The target is a bacterial sensory transduction regulator.

Target sequence: MPSWYELREHARTQYELDRTEDDWFSLLWTYESGRTQQIVVTRYESFDQEWVEFRSFVCKEADMNPRVALRRNADLGLGALALDEDGDYALIHRAPLATMDQDEFALPLRALATIADQMEIQQTARDEF

Starting binder: GLTPAELVARANEDLTDDELRQKIALLLVEMYRLAAEIRRLGGGGASPELHAAFLRFVRRIGKAENTLRER

This is the structural model for those sequences.
Amino acid sequence: MPSWYELREHARTQYELDRTEDDWFSLLWTYESGRTQQIVVTRYESFDQEWVEFRSFVCKEADMNPRVALRRNADLGLGALALDEDGDYALIHRAPLATMDQDEFALPLRALATIADQMEIQQTARDEF
Amino acid sequence: GLTPAELVARANEDLTDDELRQKIALLLVEMYRLAAEIRRLGGGGASPELHAAFLRFVRRIGKAENTLRER
């Protein structure tokens, strides 16, 4: 069972970290194209447990209809779209720290990066019809 | 210039790089205050609202930094 410190130090060895704080860090996921995506990883407490939130920006509110966003949520294998206070859609995933190991940490990162990229491609292709 | 309240409220896209750096500094101060309060209260003592507020500041700092990086 990893501690938060162990998880963060593992991430430091595997990824390009941007900001590191006591309870959160950000990393840059690099796609084959050379594009990068920020993922913010945050420790918090709820239900008497430590949790980890993975969060990545997707698009502005104007770029995705809320009904479409809700329908996409129903089909996601991992994560959920959420609209924040600034009118930005983010893809988020949350899990108890106690259930994580190093493989469980890498999977949410890859999944979020993949899903966010797929959503960006769908936005650019919508005018083909 | 913009007041601290205006900096924090203004969309990141509408701020200059220097204004974004000022916004980040303001958000960090609030984040550190919330982190300290959560630690003072101890495990289970901090309300769900306090944890949610901390998370919101983390997310806003991350977004603002990403905006600077992409410019």

Every structure and binding effect described here is a computed prediction, not a laboratory measurement.

## Design 1

Is the F54D+L55F variant predicted to bind the target more tightly than the parent sequence, the best so far? No; predicted binding is far weaker.

In the parent, here the starting binder, Phe54 of helix 3 rests against target Asp23, and Leu55 against target Thr42 and Tyr44. The variant cannot be placed reliably. Repulsion between aspartates or crowding by the new ring could be responsible.

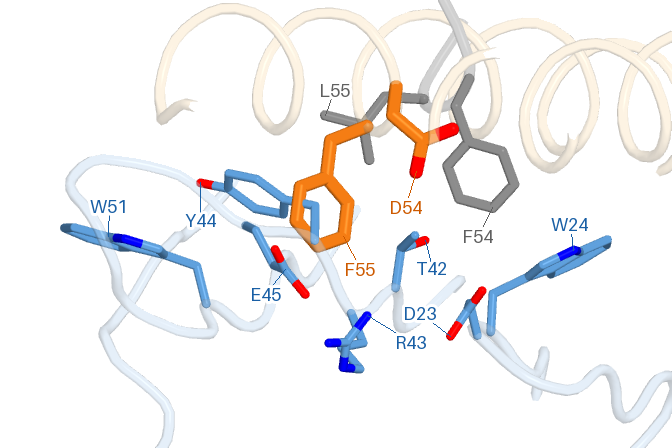
F54D+L55F laid onto the parent's pose, with old side chains gray, new ones orange, and target residues, including Asp23, Thr42 and Tyr44, blue. Each close-up shows one of several predicted models, with close polar atoms joined by dashes; a bond that most other predictions lack is treated as absent in the text.

## Design 2

Does the Y32F+I61V variant bind more tightly than the parent sequence in the prediction? No, less tightly.

On binder helix 2, Phe32 still touches target Glu21 but lacks the hydroxyl that hydrogen-bonds to it. On helix 3, the smaller Val61 still meets target Trp24. The lost bond or thinner packing may outweigh a new salt bridge from binder Arg39 to target Asp22.

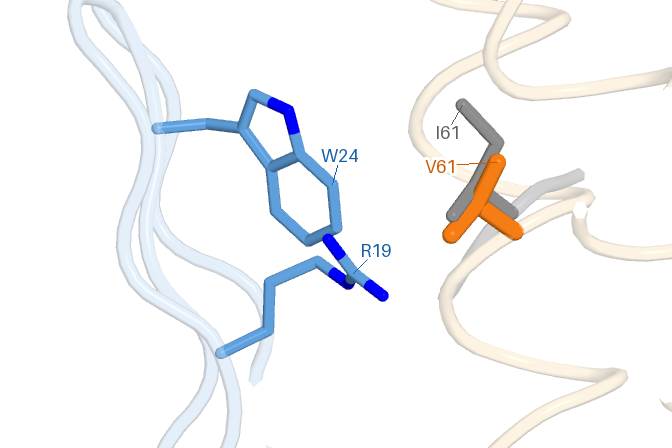
I61V beside target Arg19 and Trp24.

## Design 3

The L28Q+H51N variant and the parent sequence are predicted to bind about equally: true or false? True, so the parent stays.

Binder Gln28, on helix 2, keeps leucine's contact with target Arg19 and adds a hydrogen bond. Binder Asn51, on helix 3, trades packing against target Glu45 for a hydrogen bond to its backbone. Such bonds may only repay the cost of shedding water.

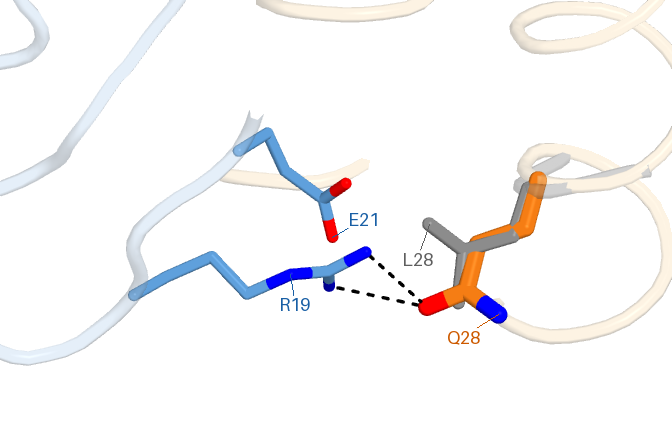
L28Q beside target Arg19 and Glu21.

## Design 4

Is H51N+R69V expected to increase affinity for the target? No; a large decrease is expected.

Arg69, on binder helix 3, lies against target Leu28 and hydrogen-bonds to target Thr36. In the variant, Val69 only grazes target Asp18, and Asn51 scarcely reaches target Glu45. The binder shifts, and its own Leu28 leaves target Arg19. Since Asn51 is tolerated in design 3, shortening residue 69 is the likelier cause.

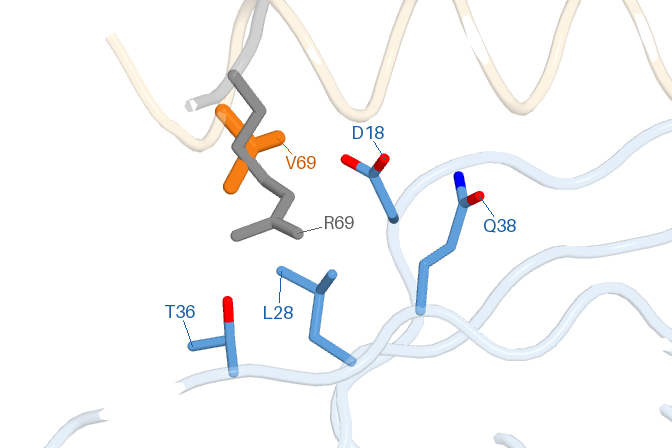
R69V near target Asp18, Leu28, Thr36 and Gln38.

## Design 5

Does K63R+E65P reduce the binder's predicted hold on the target? Yes, greatly.

On helix 3 of the parent sequence, Lys63 forms salt bridges with target Asp84, Asp86 and Asp88, while Glu65 pairs with target Arg19. No dependable arrangement emerges for the variant. Arginine keeps the positive charge, whereas proline disrupts helices, so Pro65 is the stronger suspect, though neither is tested alone.

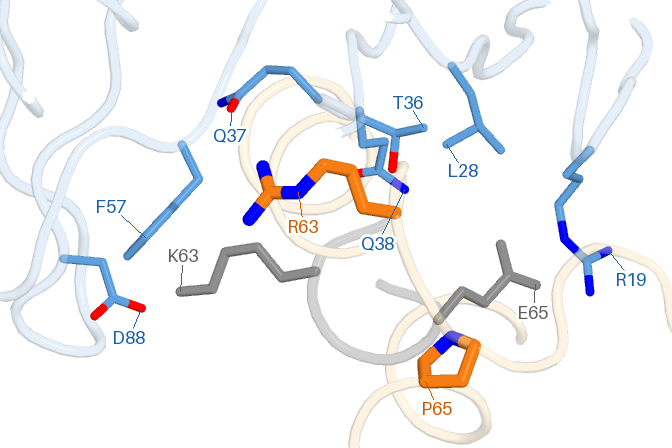
K63R+E65P laid onto the parent's pose, near target Arg19, Gln38, Phe57 and Asp88.

## Design 6

Is the E13W+G43P variant modelled as binding more tightly than the parent sequence? Yes, and it becomes the new parent.

Both substitutions sit in binder loops. Trp13 packs against target Lys60 in place of glutamate's salt bridge, and Pro43, like glycine, only brushes target Glu45. Binder Gly44 gains a backbone hydrogen bond to that glutamate, and binder Lys63 settles against target Asp84, although binder Met31 leaves target Trp24. Proline may steady its loop, but the credit cannot be divided.

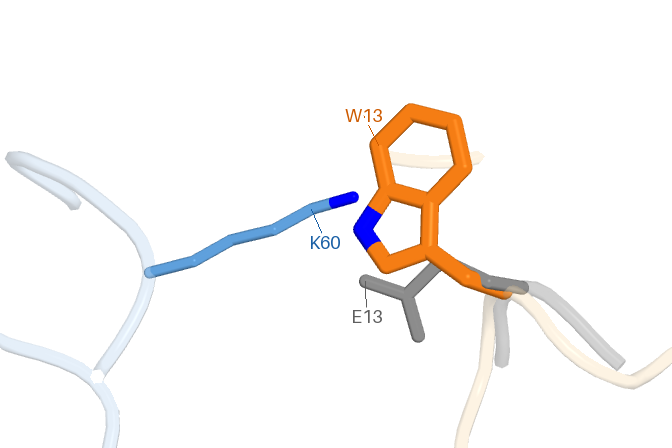
E13W beside target Lys60.

## Design 7

Is the K63T+E65L variant predicted to bind more tightly than the new parent sequence does? No, far less tightly.

Binder Thr63 hydrogen-bonds to target Arg55 and Asp84 and touches Asp88, but forfeits lysine's salt bridges to the target's aspartates. Binder Leu65 loses the pairing with target Arg19 and hardly reaches it. Gains elsewhere, including a salt bridge from binder Lys23 to target Asp86, apparently cannot compensate.

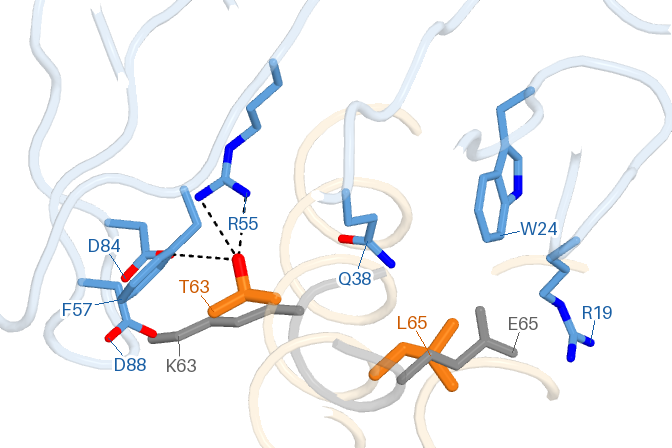
K63T+E65L near target Arg19, Arg55, Asp84 and Asp88.

## Design 8

True or false: the E65A+R69Y variant and the parent sequence have about equal predicted affinity? False; the variant's is far lower.

Alanine is too short to match binder Glu65's contact with target Arg19, and a rigid tyrosine may fit poorly where binder Arg69 meets target Leu28 and Thr36. Both explanations are tentative, because the variant's position on the target is uncertain.

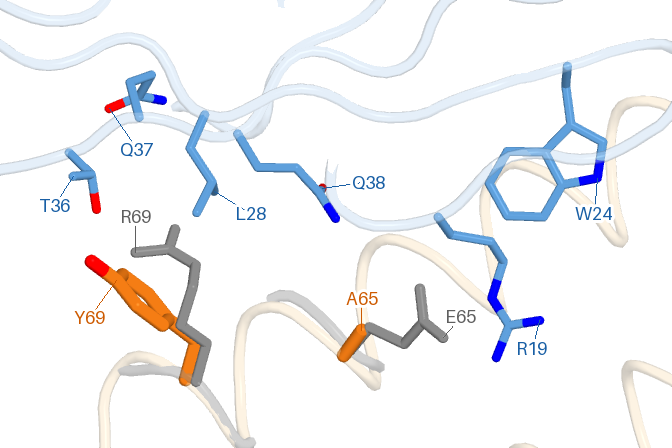
E65A+R69Y laid onto the parent's pose, near target Arg19, Leu28 and Thr36.

## Design 9

Is Y32V+R69M expected to raise affinity? No; a steep drop is expected.

The variant has no convincing placement. Valine lacks the ring and hydroxyl that binder Tyr32 offers target Glu21, while methionine cannot donate binder Arg69's hydrogen bond to target Thr36. Both positions also change in earlier weaker designs, so either substitution could contribute.

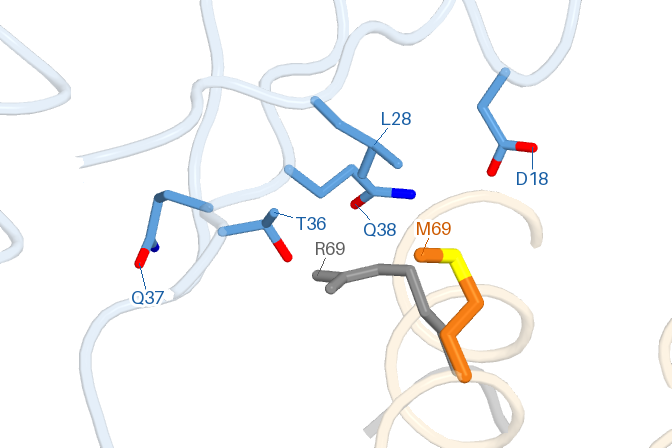
R69M laid onto the parent's pose, near target Asp18, Leu28 and Thr36.

## Design 10

Does H51M+E65A loosen the binder's modelled hold on the target? Yes, the hold is much reduced.

In the parent sequence, His51 leans on target Glu45, and Glu65 on target Arg19. The variant yields no trustworthy complex. Ala65 is shared with design 8, which hints that so short a side chain is costly, though Met51 may also play a part.

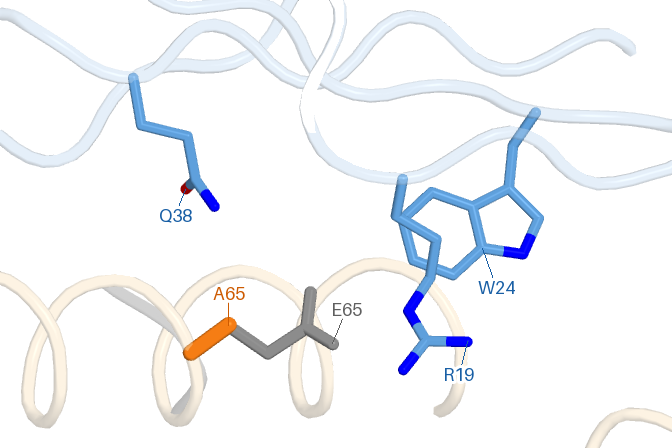
E65A laid onto the parent's pose, near target Arg19, Trp24 and Gln38.

## Design 11

Is the R59W variant predicted to bind the target more tightly than the parent sequence? Yes, and the substitution is carried forward.

Arg59, on binder helix 3, pairs with target Glu53 but sits near the like charges of target Arg55 and Arg94. Tryptophan spreads across target Val40, Arg55, Ser56, Phe57, Asp84 and Ala90, and hydrogen-bonds to Asp84. Binder Arg60 gains a salt bridge to target Asp86, while binder Lys63 loses some packing. Covering these strands and relieving repulsion probably outweigh the lost pairing.

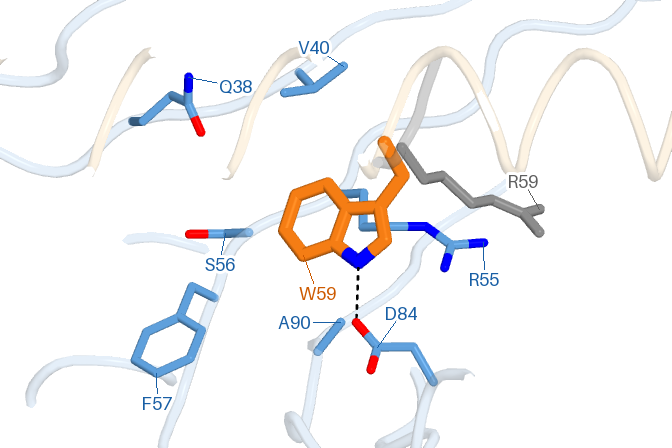
R59W among target Val40, Arg55, Ser56, Phe57, Asp84 and Ala90.

## Design 12

Does the W13E+L28D variant bind more tightly than the parent sequence in the prediction? Yes, more tightly, and it takes over as parent.

Binder Glu13 recovers its salt bridge with target Lys60, and binder Asp28 replaces leucine's packing against target Arg19 with a salt bridge. Binder Met31 returns to target Trp24, and binder His51 gains contact with target Tyr44. Matching acids to positive charges plausibly helps, though neither substitution is isolated.

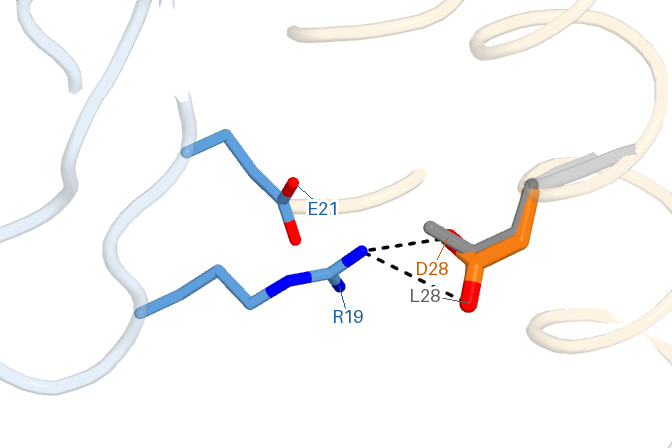
L28D beside target Arg19 and Glu21.

## Design 13

The E65M variant and the parent sequence are predicted to bind about equally: true or false? True, and the parent is retained.

Binder Met65 lies against target Asp18 and Arg19. It gives up glutamate's salt bridge to the arginine but escapes the aspartate's like charge, and these effects may cancel. The salt bridge therefore seems dispensable, at least with binder Asp28 present.

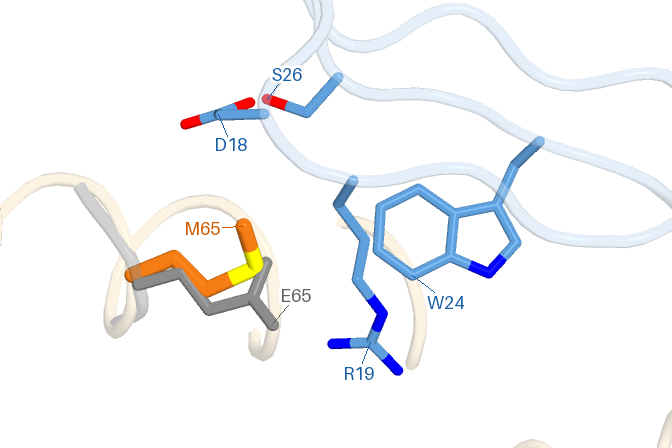
E65M near target Asp18, Arg19 and Trp24.

## Design 14

Is H51Q+W59F expected to increase affinity? No; little change is expected, and the parent sequence stands.

Binder Phe59 covers most of tryptophan's patch but loses the contact and hydrogen bond with target Asp84. Binder Gln51 leaves target Tyr44, stays against target Glu45 and hydrogen-bonds to its backbone. Unless the substitutions offset each other, an aromatic ring appears to be the main need at position 59.

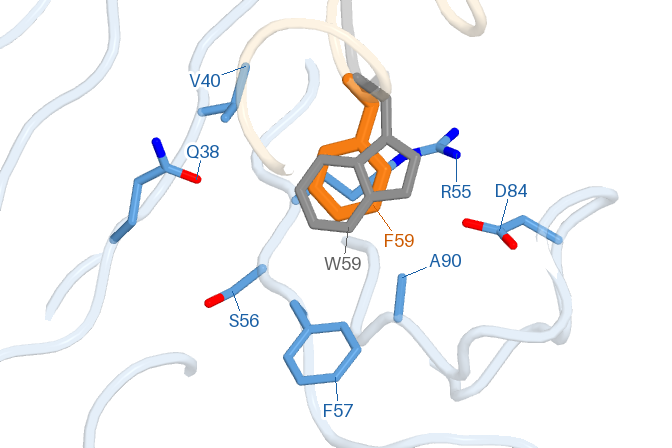
W59F among target Val40, Arg55, Phe57, Asp84 and Ala90.

## Design 15

Does L55M+E65R reduce the binder's predicted hold? No, it is essentially unaffected, and the parent sequence stays.

Binder Met55 keeps leucine's contacts with target Thr42 and Tyr44 but loses target Glu53. Binder Arg65 switches salt-bridge partners to target Asp18, bonds to its backbone, and still lies along target Arg19 despite their like charges. With opposite charges side by side, this site seems to accept either sign.

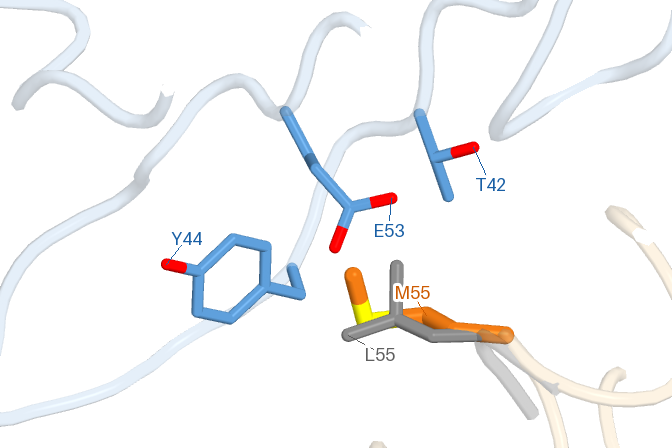
L55M beside target Thr42, Tyr44 and Glu53.

## Design 16

Is the W59V+G62H variant computed to bind more tightly than the parent sequence? No; computed binding is far weaker.

Of tryptophan's broad patch, binder Val59 reaches only target Arg55. On helix 3, His62 presses against target Gln38 and Val40, and glycine's backbone hydrogen bond to Gln38 disappears. Binder Leu55, Arg60 and Arg69 also lose contacts. The missing ring, added bulk at a close approach, or both may be to blame.

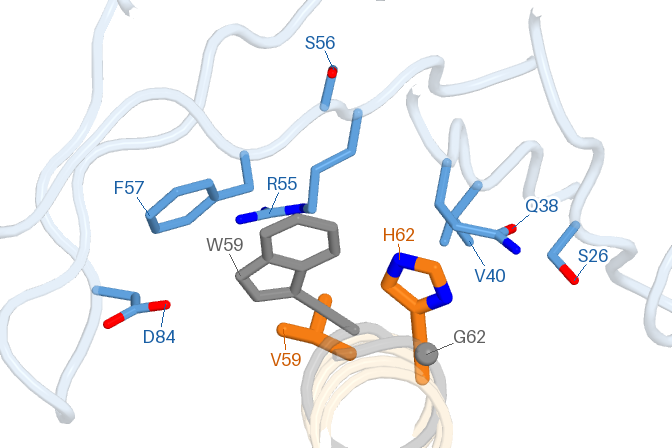
W59V+G62H near target Gln38, Val40, Arg55 and Phe57.

## Design 17

Is the L55R variant predicted to bind more tightly than the parent sequence does? No, about as tightly, so the substitution is not kept.

The binder's new arginine stays against target Tyr44 and Glu53 and forms a salt bridge with the latter. However, it leaves target Thr42 and approaches target Arg55 and Arg94, which probably cancels the gain.

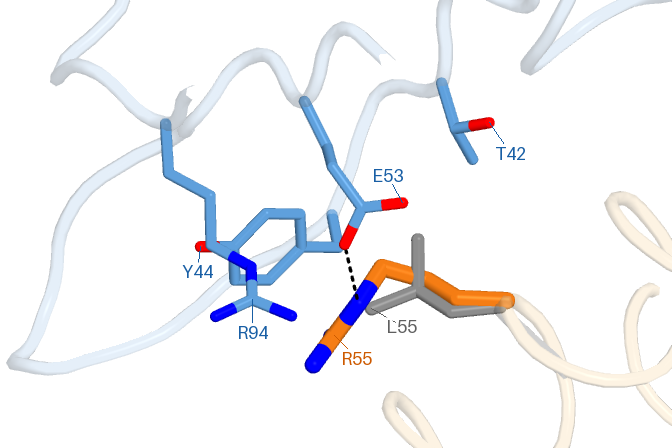
L55R near target Thr42, Tyr44, Glu53 and Arg94.

## What the predictions favor

The best overall is design 12, which differs from the start by L28D+G43P+R59W and is predicted to bind far better.

Final binder: GLTPAELVARANEDLTDDELRQKIALLDVEMYRLAAEIRRLGPGGASPELHAAFLRFVWRIGKAENTLRER

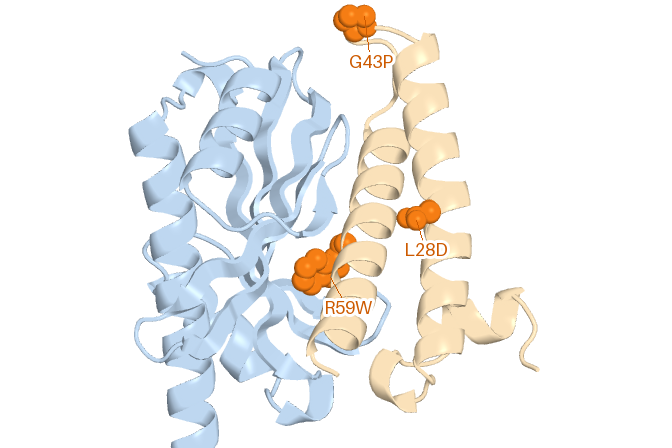
The final complex, with the target pale blue, the binder pale orange, and the L28D+G43P+R59W side chains as orange spheres.

Binder helix 3 carries most of the interface. The predictions favor an aromatic residue at position 59, over target Val40, Arg55 and Phe57, and tryptophan there is the only gain traced to a single substitution. They also favor keeping Lys63 beside the target's aspartates, Arg69 against target Leu28, the small Gly62, and hydrophobic Phe54 and Ile61, although this evidence comes from paired substitutions.

Elsewhere on the binder, the favored combination sets acids at positions 13 and 28 opposite target Lys60 and Arg19, Tyr32 against target Glu21, and Pro43 in a loop. There is latitude at position 51 (histidine, asparagine or glutamine), 55 (leucine, methionine or arginine) and 65 (glutamate, methionine or arginine, all long enough to lie along target Arg19).

The weakest predicted designs argue against aspartate at binder position 54 together with phenylalanine at 55, valine at 32 or 59, bulk at 62, replacement of Lys63 or Arg69, and proline, alanine or leucine at 65.